Side-chain swaps in a nanobody against a CEACAM21-like protein

The target is carcinoembryonic antigen-related cell adhesion molecule 21-like (CEACAM21-like) from Phyllostomus.

Target sequence: MEDAGTYTVVAHFPNSEREIGFGQLDVYEHLRVPVLIASSYGVIENEEDVVLTCYTNGLSVQWLFNGMNLQFTNRMKLSWNSRRLTIDPVKREDAGVYKCKISNPMMWVESRPLELHVLY

Starting nanobody, numbered sequentially along the chain: EVQLVESGGGLVQPGGSLRLSCAASDYISRAELIGWYRQAPGKGREFVAAIINGDLLVYADSVKGRFTISRDNSKNTVYLQMNSLRAEDTAVYYCAAYYYDSGDTLYWGQGTQVTVSS

A model of the two together, with the target as the first chain:
Amino acid sequence: MEDAGTYTVVAHFPNSEREIGFGQLDVYEHLRVPVLIASSYGVIENEEDVVLTCYTNGLSVQWLFNGMNLQFTNRMKLSWNSRRLTIDPVKREDAGVYKCKISNPMMWVESRPLELHVLY
Amino acid sequence: EVQLVESGGGLVQPGGSLRLSCAASDYISRAELIGWYRQAPGKGREFVAAIINGDLLVYADSVKGRFTISRDNSKNTVYLQMNSLRAEDTAVYYCAAYYYDSGDTLYWGQGTQVTVSS
Repeated sequence: MEDAGTYTVVAHFPNSEREIGFGQLDVYEHLRVPVLIASSYGVIENEEDVVLTCYTNGLSVQWLFNGMNLQFTNRMKLSWNSRRLTIDPVKREDAGVYKCKISNPMMWVESRPLELHVLY
Repeated sequence: EVQLVESGGGLVQPGGSLRLSCAASDYISRAELIGWYRQAPGKGREFVAAIINGDLLVYADSVKGRFTISRDNSKNTVYLQMNSLRAEDTAVYYCAAYYYDSGDTLYWGQGTQVTVSS
């Protein structure tokens, strides 16, 4: 019986070119597109925080800002195994397009873009 | 283009209940995200609750335990049951959705007013 989710099986043999060895079977869950939700789409600079949550069953979460890896500042915290990004307080330079990216050794997938607006 | 039409808003006393409906013009089984946001005067649009990938129900901390999101795929309708309403729940409530094959378009309804006052 298969559980919820999809699994990809990769067999690989950790041996040298000159040896015959037993293979190792690694099972990787097929990654579903993560869903990114902001606590608010419009936040007031210097007065409010925002929480971005990446809903995923994936284990490895990376954050993207305007197409590039997010550069963390001292106003940013990660929680919930990197699935939650809190920006407190929000600054105008935080406005832009966010994605979360999840990966395993076989594949990666990104959320839809989320545009954060900052009012100032 | 998908159309979302909210209904069920109104005036209610604190502690009361309302049920909002969002009728979609396309199958909600094809929505990656469908749910509710709200906007009070002078504030940004705030997340309330959503159904993700048809299965996962998520709620803002401020409404957990009081609000329940549900769906009826045969009617292409999503519901928000709001119990134990408070004055701070007063807002225009918007239905919003992403559909799997709609590119990056987030669809919004026109909103329905909920007013909680004694």

All structures and binding outcomes described here are computed predictions, not measurements.

The first mutant carries Tyr99Arg and Leu106Asp, both in the binder's CDR3. Predicted affinity for the target after these swaps: improved. Leu106 lies against target Tyr41, whereas Asp106 forms a salt bridge with target Arg112, a partner that binder Glu32 gives up. Arg99 loses the backbone hydrogen bond that Tyr99 makes to that arginine, while binder Asn53 gains one to target Arg32. The new charge pairing may help, but neither swap is tested alone. This mutant becomes the running best.

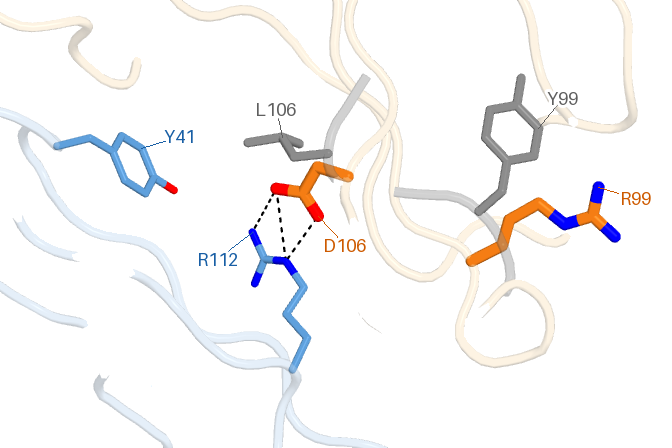
Leu106Asp and Tyr99Arg are shown near target Tyr41 and Arg112, with old side chains in gray, new ones in orange and target residues in blue. Only one of the repeated predictions is pictured each time, with dashes for its possible hydrogen bonds; the text counts only contacts that most of the models share.

The next mutant combines Leu33Ile in CDR1 with Asn53Glu in CDR2. What the pair does, basically, is reduce predicted binding sharply. Ile33 keeps the leucine's contact with target Val35 and also reaches target Arg112. Glu53 might seem a natural partner for target Arg32, yet it only grazes that residue, and the asparagine's close contact and backbone hydrogen bond disappear. An opposite charge nearby does not guarantee a salt bridge.

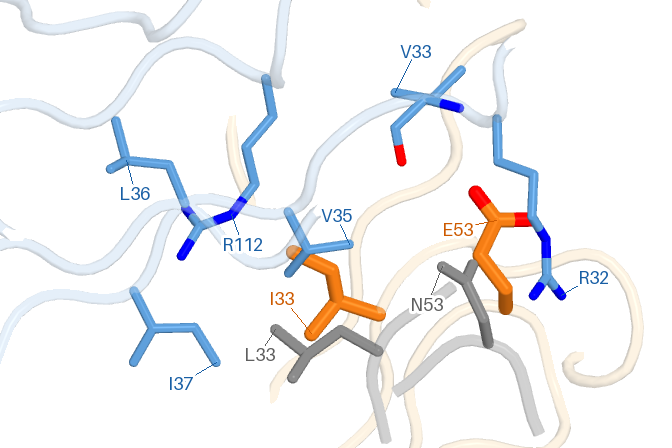
Leu33Ile and Asn53Glu are drawn with target Arg32, Val33, Val35 and Arg112.

Ile52Leu in CDR2 comes with Tyr98Val and Tyr100Leu in CDR3. For this variant, modelled binding deteriorates greatly. Leu52 meets the same target residues as the isoleucine: Val35, Ile37 and Tyr55. Val98 still touches target Arg112, and Leu100 adds that arginine to its contact with target Val33. Binder Asn53, however, loses target Arg32. The swapped residues keep their partners, so shape may matter: valine, for example, cannot offer an arginine the broad face of an aromatic ring.

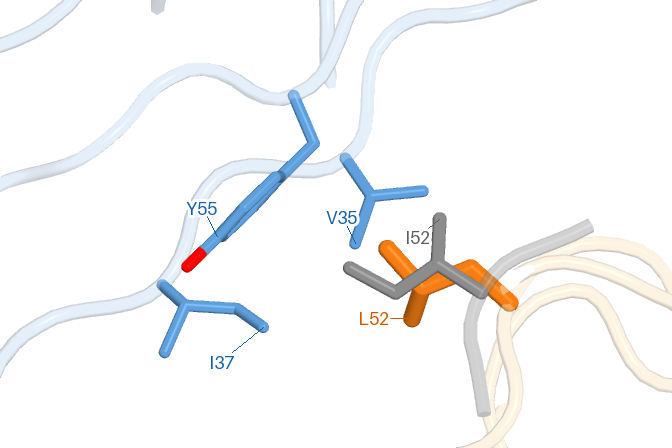
Ile52Leu is seen beside target Val35, Ile37 and Tyr55.

Another mutant pairs Asn53Tyr with Tyr98Asp. Think of this pair as a downgrade to predicted binding. Tyr53 gives up the backbone hydrogen bond to target Arg32 but stays against it, reaches target Val35, and hydrogen-bonds to the backbone of target Val33 and Tyr55. Asp98 replaces the ring beside target Arg112 with a salt bridge, while binder Asp104 leaves target Pro113. The new contacts look attractive and do not explain the result, although polar groups must shed water to pair up, which can cancel the benefit.

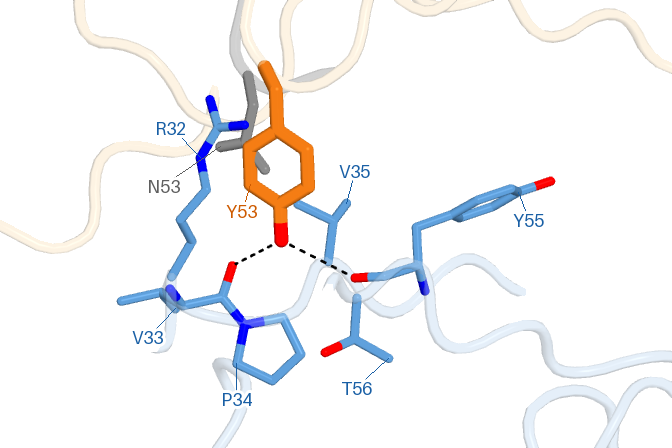
Asn53Tyr appears among target Arg32, Val33, Val35 and Tyr55.

Leu33Trp and Tyr100Trp put large rings into CDR1 and CDR3. Expected affinity after these swaps: greatly reduced. Trp33 extends beyond target Val35 to Ile37 and Arg112, but Trp100 loses the tyrosine's contact with target Val33 and finds no lasting replacement. Binder Asn53 also loses its hydrogen bond to target Arg32. The extra bulk may disturb the way the loops settle against the target.

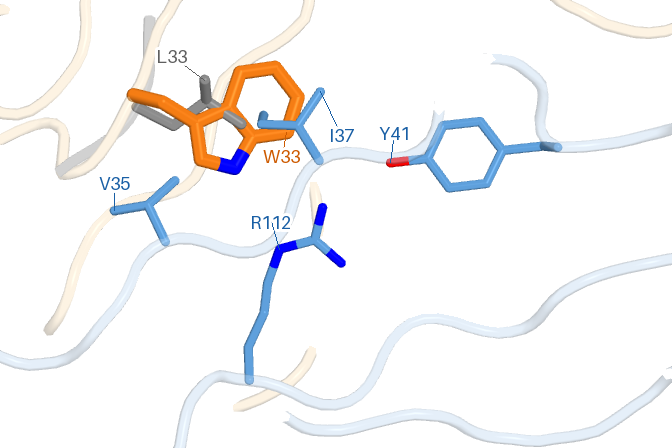
Leu33Trp is shown with target Val35, Ile37, Tyr41 and Arg112.

The same positions next receive Leu33Phe and Tyr100Phe. What these swaps do, basically, is weaken computed binding. Phe33 adds target Ile37 to the existing Val35 contact, and Phe100 stays against target Val33. Binder Glu46 parts from target Ser40, and the Asn53 hydrogen bond is again missing. The setback is smaller than with the tryptophans, which is consistent with limited room for bulk at one or both positions.

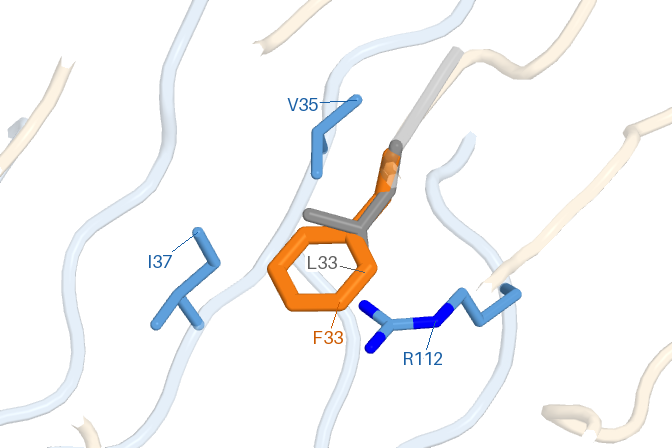
Leu33Phe is drawn near target Val35, Ile37 and Arg112.

Leu33Lys, Tyr100Lys and Asp106Glu make up the following mutant. For this variant, binding to the target is predicted to deteriorate. Lys33 lies against target Val35 and Ile37, hydrophobic residues that suit its carbon chain but not its charge. Lys100 leaves target Val33 and merely brushes target Arg112, which it may repel. Glu106 fails to keep the aspartate's salt bridge with that arginine, though binder Glu32 takes it over. The added positive charge is a plausible cause, but it cannot be separated from the change at 106.

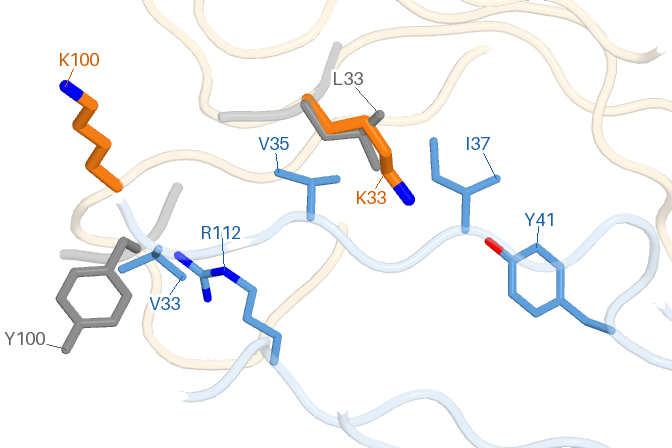
Leu33Lys and Tyr100Lys are seen with target Val33, Val35, Ile37 and Arg112.

Ile52Leu returns, now with Asp104Asn and Asp106Phe in CDR3. Think of this set as a large downgrade to modelled binding. The nanobody adopts a different pose. Leu52 retains target Val35 and Tyr55 but loses Ile37, which Phe106 now touches in place of the salt bridge to target Arg112. Asn104 leaves target Pro113 and only skims target Tyr41. Removing both acids near the arginine may help to unseat the loop.

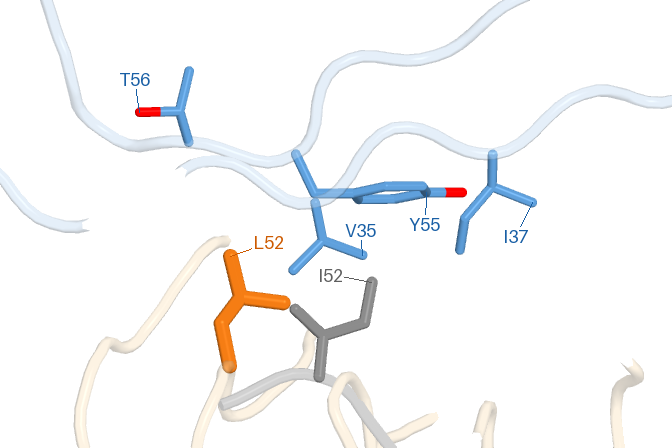
Ile52Leu appears with target Val35, Ile37, Tyr55 and Thr56.

Tyr98Arg is then combined with Tyr100Phe. Predicted affinity after these swaps: much reduced. Arg98 remains against target Arg112, placing like charges together where there had been a neutral ring. Phe100 trades target Val33 for a backbone hydrogen bond to Arg112. Framework Tyr37 of the binder loses its hydrogen bond to target Tyr41, and binder Asn53 loses its own to target Arg32. Repulsion at position 98 is a reasonable suspect, though it is not isolated.

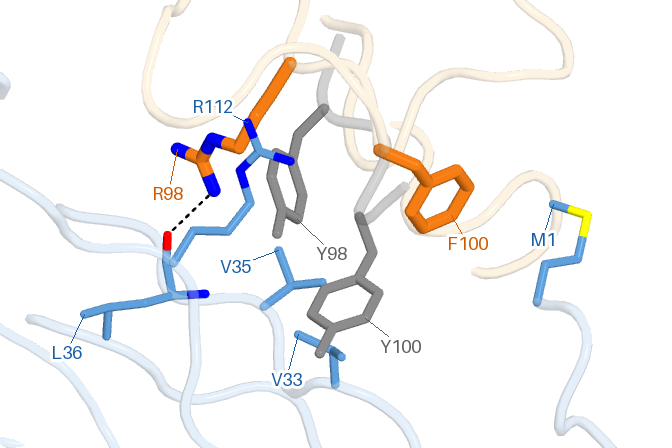
Tyr98Arg and Tyr100Phe are shown near target Val33, Val35 and Arg112.

The next mutant carries Asp55Gly in CDR2, with Tyr100Val and Asp106Gly in CDR3. What the trio does, basically, is boost predicted binding. Binder position 55 has no stable target contact before or after. Val100 leaves target Val33 and only grazes target Arg112, and Gly106 gives up the salt bridge to that arginine. Binder Glu32 recovers the bridge and its contact with target Val35, and binder Asp104 also pairs with Arg112 in this design.

Smaller side chains may let the loops settle so that these acids serve the arginine, though no single swap can take the credit. The hydrogen bonds from binder Tyr37 and Asn53 and the contact from binder Glu46 vanish here too, so their loss alone is unlikely to explain the earlier setbacks. This mutant becomes the running best, with Arg99 carried forward.

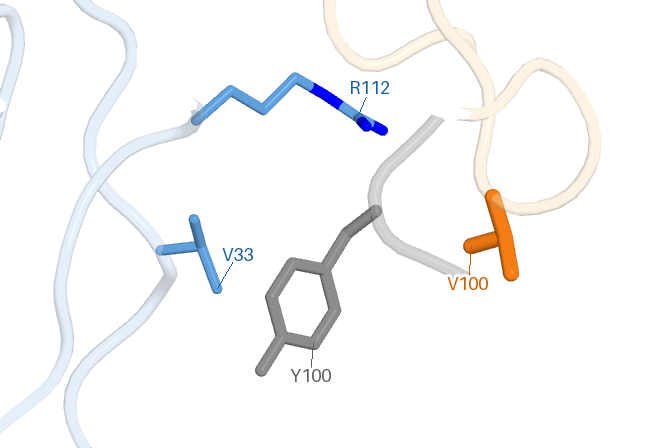
Tyr100Val is drawn with target Val33 and Arg112.

On this background, a mutant combines Glu32Leu in CDR1 with Asp104Ser. For this variant, computed binding deteriorates severely. Leu32 still touches target Arg112 and shifts from target Val35 to Val33, while Ser104 remains against target Pro113. Neither can form the salt bridge that its predecessor makes with Arg112. Binder Ser102 gains a backbone hydrogen bond to the arginine as binder Arg99 loses one. Keeping contact is apparently no substitute for pairing the charge.

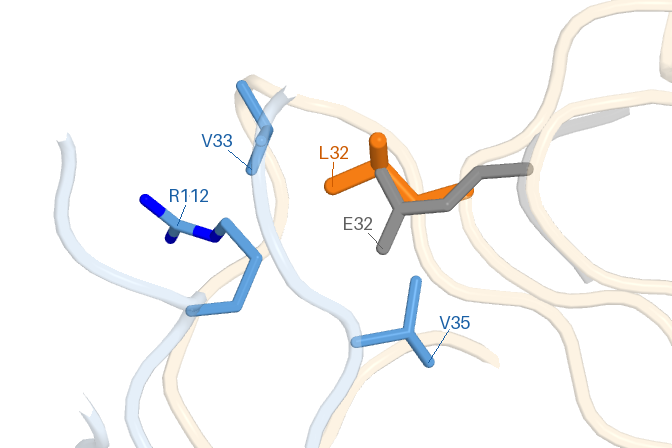
Glu32Leu is seen beside target Val33, Val35 and Arg112.

Glu32Asp, Ile52Leu and Asn53Gln are all chemically conservative. Think of them together as a major downgrade to expected binding. Asp32 keeps the charge but is a carbon shorter, and it loses target Arg112 and scarcely meets target Val35. The salt bridge from binder Asp104 goes too. Leu52 keeps target Val35 and Tyr55, and Gln53, like the asparagine in the running best, only brushes target Arg32. Reach may therefore matter at binder position 32, although Leu52 has also accompanied large losses before.

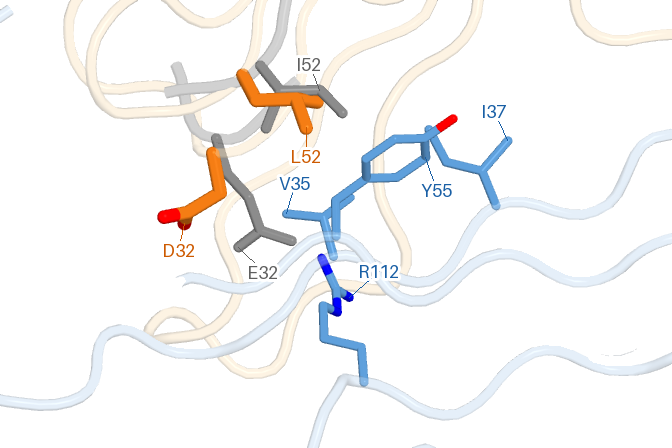
Ile52Leu and Glu32Asp appear with target Val35, Ile37, Tyr55 and Arg112.

Glu32Tyr is paired with Leu56Ile in CDR2. Modelled affinity after these swaps: greatly reduced. Tyr32 touches target Val35 and Arg112 just as the glutamate does, but cannot make the salt bridge. Ile56 loses what is only a glancing contact between the leucine and target Tyr55. Since position 56 is peripheral, the missing charge at 32 seems the likelier cause.

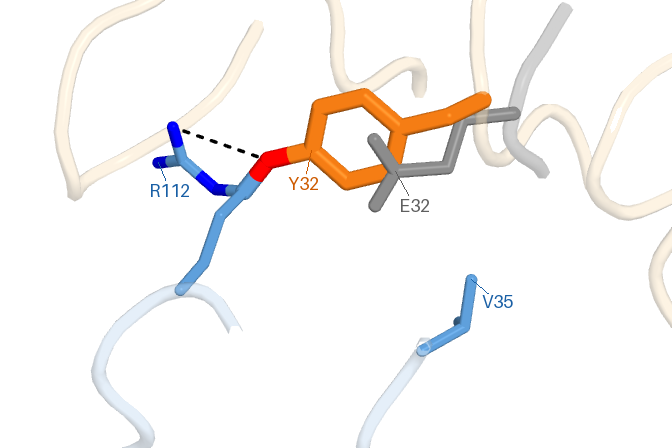
Glu32Tyr is shown against target Val35 and Arg112.

Glu32Leu recurs, this time with Arg99Lys. What this pair does, basically, is cut predicted binding steeply. Leu32 contacts target Val33, Val35 and Arg112, yet offers no counter-charge. Lys99 loses the backbone hydrogen bond from Arg99 to target Arg112. Binder Asp104 exchanges its salt bridge for a backbone hydrogen bond and leaves target Pro113. The wider hydrophobic contact does not appear to repay the disruption around the arginine.

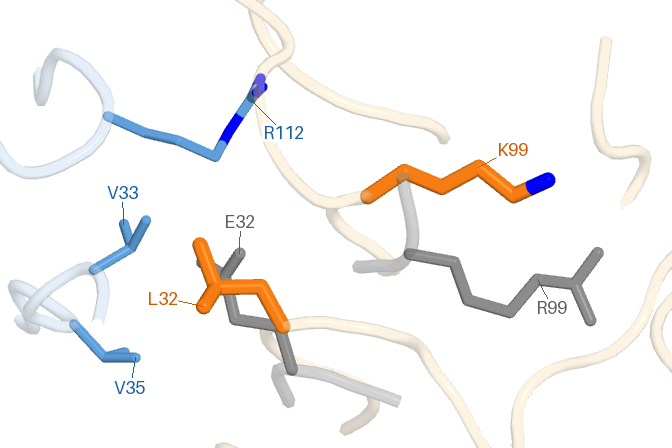
Glu32Leu and Arg99Lys are drawn near target Val33, Val35 and Arg112.

Another mutant joins Glu32Leu and Leu33Lys with Ser102Lys in CDR3. For this variant, binding is predicted to deteriorate drastically. No reliable pose emerges, so its contacts cannot be described. In the running best, Glu32 pairs with target Arg112, Leu33 rests on target Ile37, and Ser102 lies at the edge of Arg112. Removing an acid and adding lysines plausibly makes this face of the binder too positive for the site.

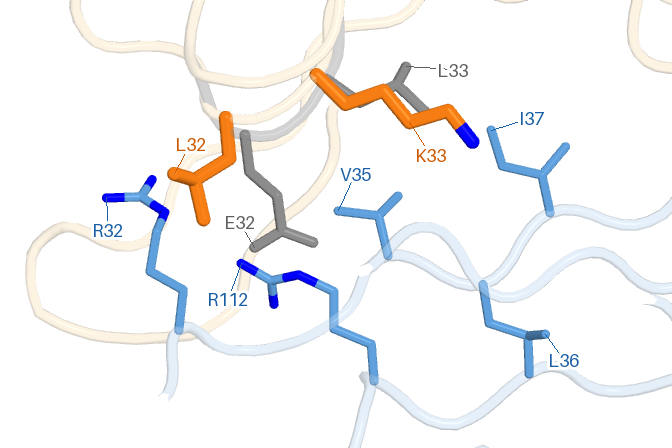
Leu33Lys and Glu32Leu, laid onto the earlier design's pose, are seen with target Arg32, Val35, Ile37 and Arg112.

Val100Tyr, which restores the starting residue, comes with Ser102Glu. Think of this pair as a large downgrade to computed binding. Both positions only skim target Arg112, before and after, and Glu102 forms no salt bridge. Meanwhile binder Asp104 loses its bridge to the arginine, and binder Glu32 loses target Val35. The damage may be indirect, through a change in how CDR3 sits.

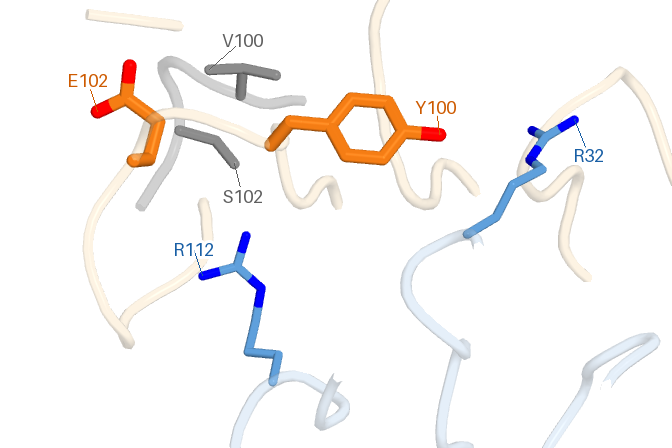
Val100Tyr and Ser102Glu appear with target Arg32 and Arg112.

The best design overall carries Asp55Gly, Tyr99Arg, Tyr100Val and Leu106Gly. It is predicted to bind far better than the starting nanobody, with a confidently modelled interface.

Final sequence: EVQLVESGGGLVQPGGSLRLSCAASDYISRAELIGWYRQAPGKGREFVAAIINGGLLVYADSVKGRFTISRDNSKNTVYLQMNSLRAEDTAVYYCAAYRVDSGDTGYWGQGTQVTVSS

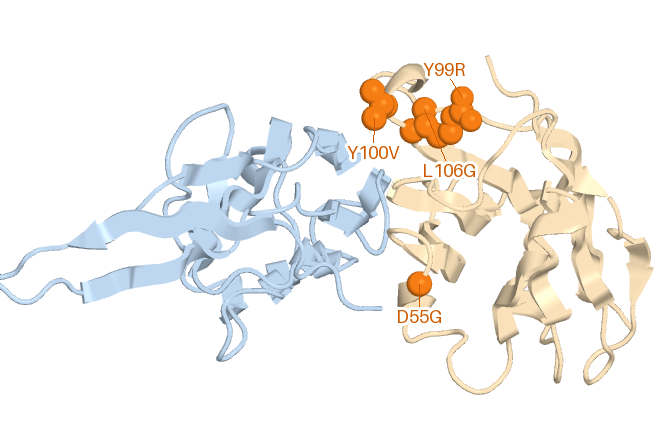
The whole final complex shows the target in pale blue, the binder in pale orange and the side chains that differ from the start as orange spheres.

The predictions favor a binder organized around target Arg112. Glu32 supplies a negative charge with enough reach, Asp104 pairs with the arginine while touching target Pro113, and Tyr98 provides an aromatic neighbor. Binder Arg99 and Gly103 add backbone hydrogen bonds. Nearby, the target's Val35, Ile37 and Tyr55 suit the aliphatic side chains of binder Leu33, Ile52 and Val58. The framework completes the interface: binder Arg45 and Phe47 make backbone hydrogen bonds along target Ser39 to Tyr41, Phe47 covers target Ile37, and binder Tyr37 rests against target Tyr41.

Because the swaps come in groups, preferences at single positions remain inferences. The predictions favor glycine at binder positions 55 and 106 together with valine at 100, and keeping Asn53. They disfavor shortening or neutralizing Glu32, neutralizing Asp104, replacing Tyr98, exchanging Ile52 for leucine, putting a large ring or lysine at 33, and adding positive side chains that face target Arg112. Extra acids near that arginine are not automatically helpful, and the favored design pairs it with Glu32 and Asp104.